Side-chain swaps in an antibody against a bacterial KTSC domain-containing protein

Target, a bacterial KTSC domain-containing protein: MTDWVYVRSSAIRKVGYESASQRMYIDFNDSDPYYEFYGVPESVFKEFVNADSVGRYYHDYIKDQYDC

Starting antibody Fv: VH: EVQLVESGGGLVQPGGSLRLSCAASGFTFSDYPMNWVRQAPGKGLEWVGEIEDKEHRYTTHYAESVKGRFTISRDDSKNSLYLQMNSLKTEDTAVYYCARTVFVEYGGSATVDVLDPWGQGTTVTVSS VL: DIVMTQTPLSLSVTPGQPASISCKSSQSLETTFGIIYLNWVLQKPGQSPQRLIYEASNRHSGVPDRFSGSGSGTDFTLKISRVEAEDVGVYYCMQNREGRTFGQGTKLEIK

Computed backbone of the complex, before any changes:
């Protein structure tokens, strides 16, 4: 079951995570469908959604770091 | 002041159709997902479905009991939410409420959603 | 669908006495991140529903502190420490982890 967290962001609406498969999903406000990222540790997901700016965290730590 | 006012309820025969409206005021309607929730006479609340805001391209979600028969739409230029009900059954008899989804800060950037406010409801009776 | 089961379905309480309502879900409402997708809604007689508690234990603005929510996983409780006449109505738990589903409701009456 995907655990979705809605976030306050101009770029990202929600982030989904499946701990069993280490898959993370990002629902960007301006795109459809979800972007999928593989091999994402649970700790990275938690840091991401807990960040003060999920948009900046995405650019700094997610974008181009994981297969999609 | 934030207000939601439902209209369009009435008496209809099984197999018929009816369209409900919800007029919104006091907030930027296009920024919020909107819901329909119903309550059969003497029974509890049942969520019907949700339509997301403009930024999330008006994606719709439905309870299994109404999929394929009901369609939620909105017109942001008129601050209005709609419920098109087709192939009505006696079990669709209920008071229908609209309700706004609001996101509340949880921590960091994370939020949780709540329903606030609710309208006063409009009554649909499906009877032969 | 996640099924929500409330007990009792009806509760009659002497004013000033406590009340407790149980809500159980068929699946966990607590996620990996720790958010609990459990809410309480009150419908007073002749009125539309109104928000009460979100995320299992957080009171909405304007809700008296005699209302408290607790629980985790699949087991949740709403407590009223001292019931007042204005508390009469039907209390619903509602999950918002996957769609939205309500419990059957618990009717609170004054004895």
């Amino acid at each position: 079951m995907t655990d979705w967290v809605y976030v306050r962001s101009s770029a990202i609406r929600k982030v989904g995570y499946e701990s069993a498969s280490q898959r993370m999903y990002i629902d960007f406000n301006d795109s459809d469908p979800y972007y999928e990222f593989y091999g994402v540790p649970e700790s990275v997901f938690k840091e991401f959604v807990n960040a003060d700016s999920v948009g900046r965290y995405y650019h700094d730590y997610i974008k181009d770091q994981y297969d999609c | 002041e934030v207000q939601l006012v439902e209209s369009g309820g009435g008496l209809v025969q099984p197999g018929g159709s009816l369209r409900l409206s919800c007029a919104a005021s006091g907030f930027t309607f296009s920024d919020y997902p909107m819901n329909w929730v119903r309550q059969a006479p003497g029974k509890g609340l049942e969520w019907v479905g949700e339509i997301e805001d403009k930024e999330h391209r008006y994606t719709t979600h439905y309870a299994e009991s109404v999929k394929g028969r009901f369609t939620i739409s909105r017109d942001d230029s008129k601050n209005s939410l709609y419920l098109q009900m087709n192939s009505l059954k006696t079990e669709d008899t209920a008071v229908y409420y609209c309700a706004r989804t609001v996101f509340v800060e949880y921590g960091g950037s994370a939020t949780v959603d709540v329903l606030d406010p609710w309208g006063q409801g409009t009554t649909v009776t499906v009877s032969s | 669908d996640i099924v929500m089961t409330q007990t009792p379905l009806s509760l009659s309480v002497t004013p000033g006495q406590p009340a407790s309502i149980s809500c159980k879900s068929s699946q966990s409402l607590e996620t990996t991140f720790g958010i609990i997708y459990l809410n309480w809604v009150l419908q007073k007689p002749g009125q539309s529903p109104q928000r009460l508690i979100y995320e299992a234990s957080n009171r909405h603005s304007g809700v008296p502190d005699r209302f408290s929510g607790s629980g985790s996983g699949t087991d949740f409780t709403l407590k009223i420490s001292r019931v007042e006449a204005e508390d009469v109505g039907v209390y619903y738990c509602m999950q918002n982890r996957e769609g939205r589903t309500f419990g059957q409701g618990t009717k609170l009456e004054i004895k």

Heavy- and light-chain residues carry the prefixes H: and L:, and target residues have none. Numbering is sequential along each chain. All structures and binding outcomes here were computed, and none was measured.

In the starting model, CDR-H3 lay against Y6 and R8 and hydrogen-bonded to the backbone of V49, A51 and D52. CDR-H2 met the strand residue R13 and the loop from N29 to D32. The light chain covered the target's N-terminus and a helix bearing E42, F45, K46 and V49. Each trial began from the running best, and its swaps were kept only if they improved on it.

1. Binding after H:F103M, H:G108F and H:S109R was predicted to be far weaker. H:F103 had rested on Y6 and R13, while the small H:G108 and H:S109 sat by R8 and A51, the serine bonding to their backbone. The variant could not be placed reliably, so its contacts and the cause of the loss remained unknown.

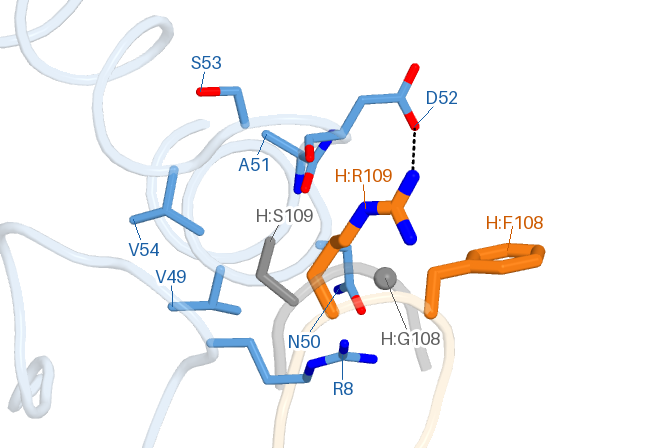
H:S109R and H:G108F near R8, A51 and D52, with old side chains gray, new ones orange and target residues blue. Throughout, dashed lines are the polar contacts of just the one model drawn; the text counts only contacts that most of the models share.

2. The H:H56Q, H:G108A and L:Y37F variant bound far worse in the prediction. H:H56 had hydrogen-bonded to R13 and N29, and L:Y37 to the backbone of W4. No trustworthy complex emerged, but phenylalanine lacks tyrosine's hydroxyl, making the W4 bond a likely casualty.

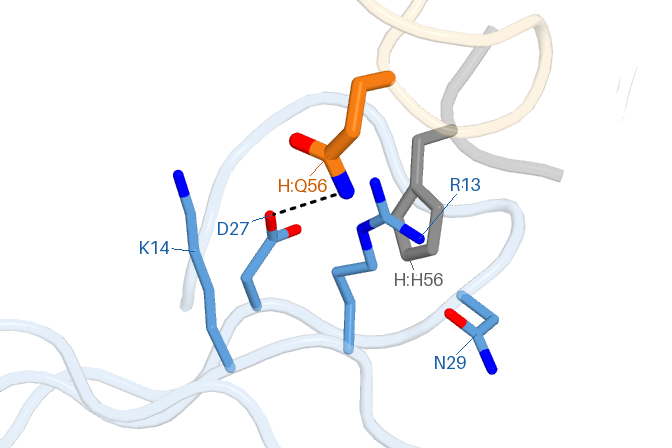
H:H56Q beside R13, D27 and N29.

3. The H:D53S and H:F103E variant was expected to lose affinity. Serine gave up the salt bridge to R13, and glutamate only grazed R8, whereas the phenyl ring had covered Y6 and R13. H:E55 also slipped off N29. Both the lost charge pair and the lost aromatic packing may have mattered.

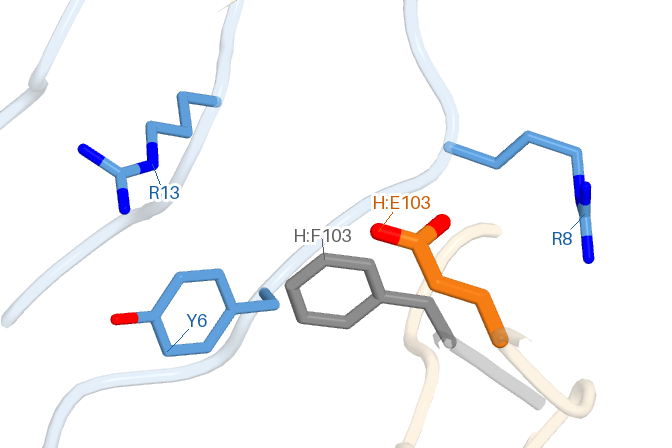
H:F103E with Y6, R8 and R13.

4. Predicted binding after H:P33E, H:A110I and H:T111L was stronger, making this the running best. H:E33 formed a salt bridge with R13, which proline had hardly reached. H:I110 traded a backbone bond with V49 for packing against V5. H:L111 kept the backbone pairing with Y6 and lay along Y6, V7 and R8. The added charge pairing and nonpolar surface plausibly outweighed contacts lost at V49 and A51.

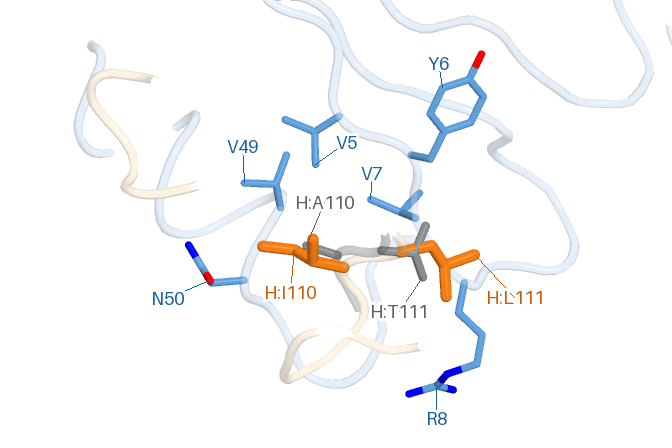
H:T111L and H:A110I near V5, Y6, V7 and R8.

5. With L:T31I and L:T32I, the modelled antibody bound better, and both swaps were carried forward. L:I31 still leaned on D3. L:I32 exchanged hydrogen bonds to E42 and K46 for packing against Y17, E42, F45 and K46, and L:F33 regained its contact with V49. This patch seemed to suit a nonpolar group: even charged residues offer hydrocarbon stems to pack against.

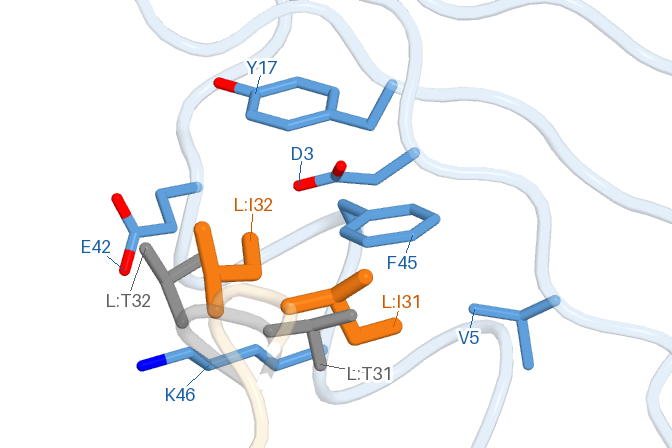
L:T32I and L:T31I among D3, Y17, E42, F45 and K46.

6. The H:E105A, L:I32E and L:Y37L variant was computed to lose affinity. Alanine removed the salt bridge to R8, and leucine the hydrogen bond to W4. L:E32 retained only the F45 packing and put a negative charge near E42, where repulsion was likely. Any of these could have contributed.

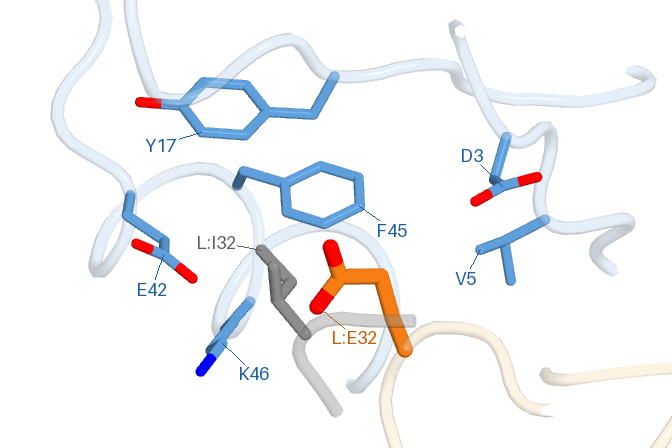
L:I32E near Y17, E42 and F45.

7. Binding after H:E55L, H:Y106F and H:G108P was predicted to be about the same, so the running best stood. H:L55 still touched N29, though without the hydrogen bond, and H:H56 lost its bond to R13. Neither aromatic residue at H:106 engaged the target steadily. Proline preserved glycine's backbone bond to R8, which may explain why it was tolerated.

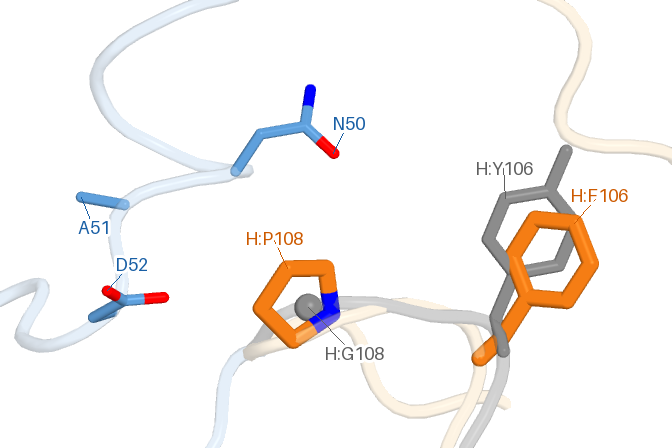
H:G108P and H:Y106F with N50, A51 and D52.

8. The H:R57G, L:F33Y and L:R97K variant bound worse in the model. Glycine abandoned S31 and the salt bridge to D32, while lysine failed to reproduce arginine's hold on M1 and D3. L:Y33 hydrogen-bonded to N50 and stayed against K46, but left V5, F45 and V49. The new polar contact apparently could not repay these combined losses.

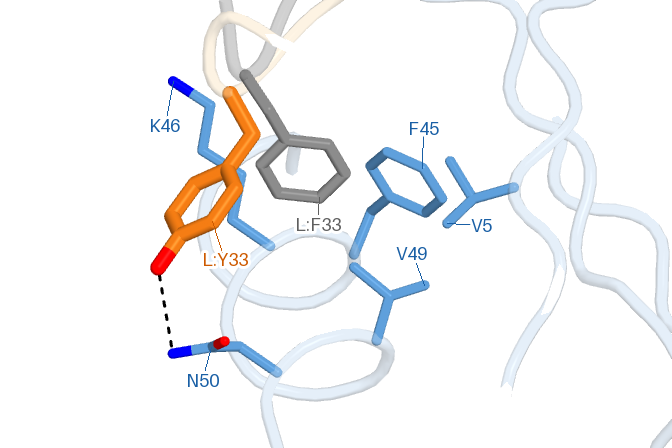
L:F33Y among V5, F45, K46, V49 and N50.

9. The H:G108K, L:I32V and L:E98D variant was expected to roughly match the affinity of the running best, and was not kept. H:K108 retained the backbone bond to R8 and added a salt bridge to D52, and L:D98 settled against M1. The shorter L:V32 held F45 and K46 but no longer reached Y17 or E42. Gains and losses may have cancelled, or each may have been small.

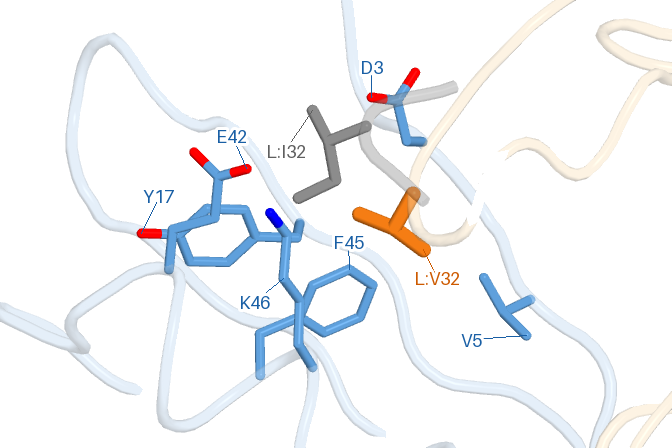
L:I32V beside Y17, E42, F45 and K46.

10. Computed binding after H:E52D, H:E105K and H:L111W was far weaker. Aspartate maintained the salt bridge to R13, so the trouble more likely lay around R8. Reversing the charge at H:105 broke the salt bridge there, and H:G108 lost its bond to the same arginine. H:W111 kept the Y6 backbone pairing and touched R8 but, despite its size, lost leucine's packing against Y6 and V7.

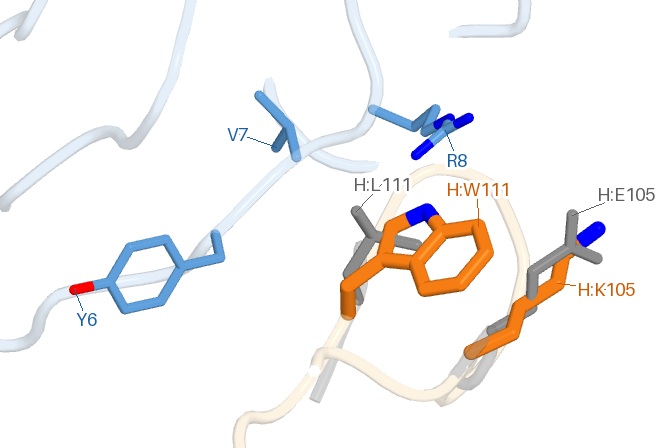
H:L111W and H:E105K alongside Y6, V7 and R8.

11. With H:E52L, H:E55L and H:H56N, the antibody was predicted to bind better and became the running best. H:L52 rested against R13 in place of a salt bridge. H:L55 and H:N56 lay against N29 without their predecessors' hydrogen bonds. Elsewhere, H:R57 gained contact with D30, and L:Q27 and L:E98 with M1. Burying polar groups means stripping away their water, and with H:E33 already paired to R13, nonpolar packing may have been the better bargain.

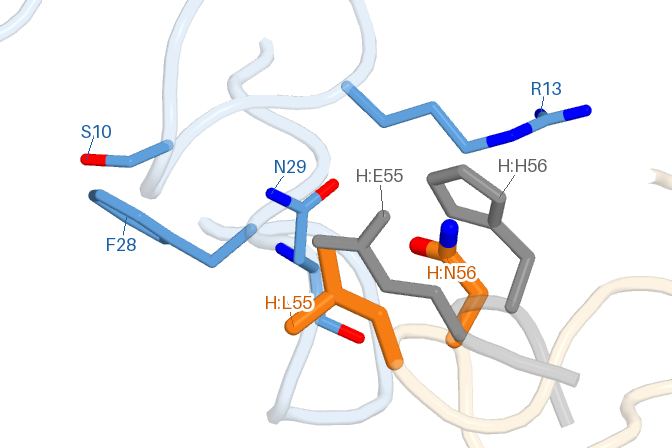
H:H56N and H:E55L near R13, F28 and N29.

12. The H:I110A and L:I32V variant kept about the same predicted affinity, leaving the running best unchanged. Alanine gave up packing against V5 and V49 but recovered the backbone bond to V49. Valine retained D3, E42 and F45 while losing K46. Neither isoleucine appeared essential, which hinted that the gain in trial 4 owed more to its other swaps.

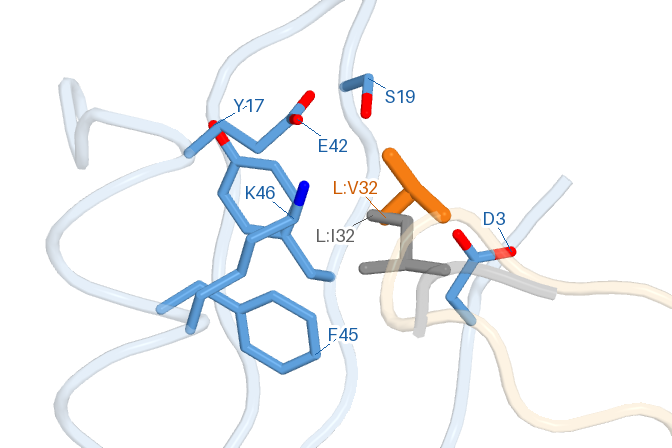
L:I32V with D3, E42, F45 and K46.

13. Modelled binding after H:N56P, H:R57Y and H:S109L was weaker. Proline let go of N29, as did H:L55. Tyrosine merely brushed D32, whereas arginine had paired with its charge and bonded to the backbone of N29 and S31. H:L109 kept the R8 backbone pairing but lost serine's bond to A51. New contacts from H:K54 to D27, F28 and N29 evidently did not compensate.

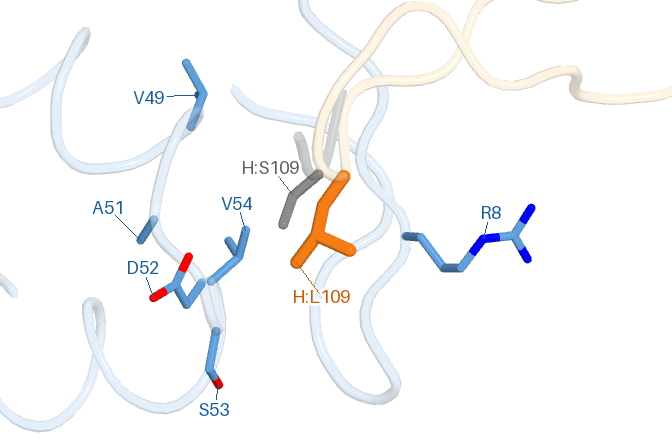
H:S109L near R8, A51, D52 and V54.

14. The H:F103P, L:I31L and L:R97S variant was modelled as binding far worse. The replaced residues had held Y6, D3 and M1, and no dependable arrangement was found for the new ones. Removing both the aromatic ring at Y6 and the positive charge at D3 could have loosened the heavy and light chains together.

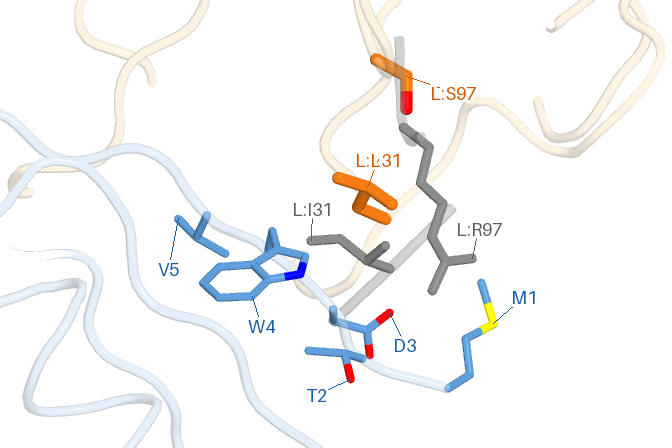
L:I31L and L:R97S beside M1, D3 and V5.

15. The H:F103N, H:S109T and L:Y37F variant was predicted to lose a great deal of affinity. H:N103 still touched Y6, though with no aromatic ring. H:T109 kept the R8 pairing, shifted its other bond from A51 to V49 and reached V54. L:F37 lost the hydrogen bond to W4. CDR-H2 contacts also changed, with H:L52 leaving R13 and H:N56 leaving N29 as H:D53 paired with R13. No single swap could be blamed.

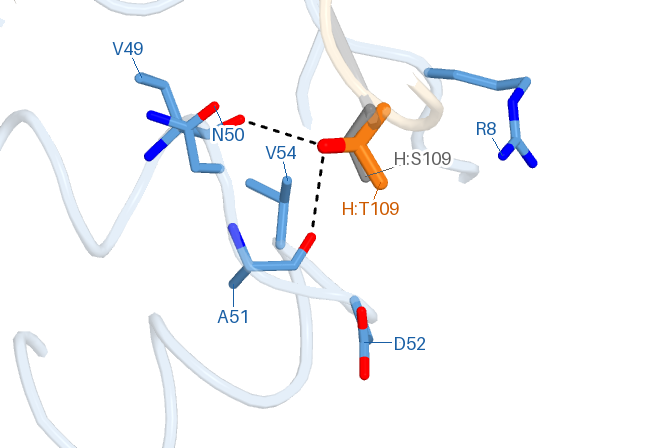
H:S109T among R8, V49, A51 and V54.

The overall best came from trial 11 and was predicted to bind far better than the start. It carried H:P33E, H:E52L, H:E55L, H:H56N, H:A110I, H:T111L, L:T31I and L:T32I.

Final antibody Fv: VH: EVQLVESGGGLVQPGGSLRLSCAASGFTFSDYEMNWVRQAPGKGLEWVGEILDKLNRYTTHYAESVKGRFTISRDDSKNSLYLQMNSLKTEDTAVYYCARTVFVEYGGSILVDVLDPWGQGTTVTVSS VL: DIVMTQTPLSLSVTPGQPASISCKSSQSLEIIFGIIYLNWVLQKPGQSPQRLIYEASNRHSGVPDRFSGSGSGTDFTLKISRVEAEDVGVYYCMQNREGRTFGQGTKLEIK

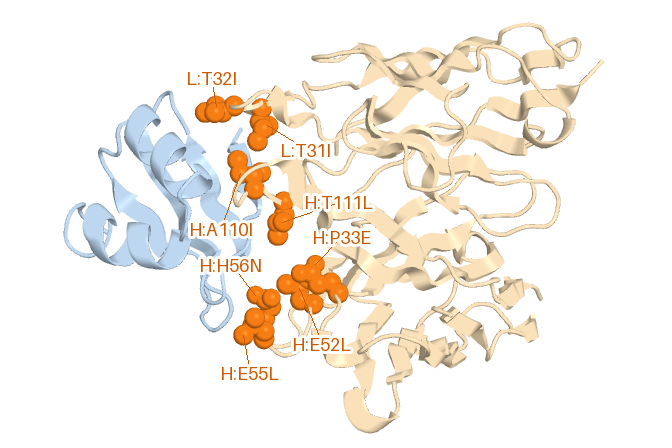
The final complex, with the target pale blue, the antibody pale orange and the swapped side chains as orange spheres.

Because swaps always came in groups, the preferences of individual positions were inferred. Along the target's Y6 to R8 stretch, the predictions favored backbone pairing from H:109 and H:111, with serine at the first, leucine at the second and an aromatic H:F103 nearby. Against the helix and V5, they favored nonpolar side chains: isoleucine or valine at L:32 and phenylalanine at L:33.

Around these, the predictions favored complementary charges, with H:E33 at R13, H:E105 at R8, H:R57 at D32 and L:R97 at D3, plus the hydrogen bond from L:Y37 to W4. With those in place, leucines at H:52 and H:55 and asparagine at H:56 suited the surface around R13 and N29. H:106, H:108, H:110 and L:98 tolerated some variation.

The predictions argued against placing an acid beside E42, removing the acid facing R8, or giving up the arginines at H:57 and L:97. Every variant that enlarged H:S109 or replaced H:F103 or L:Y37 also lost predicted affinity, as did the one with tryptophan at H:111.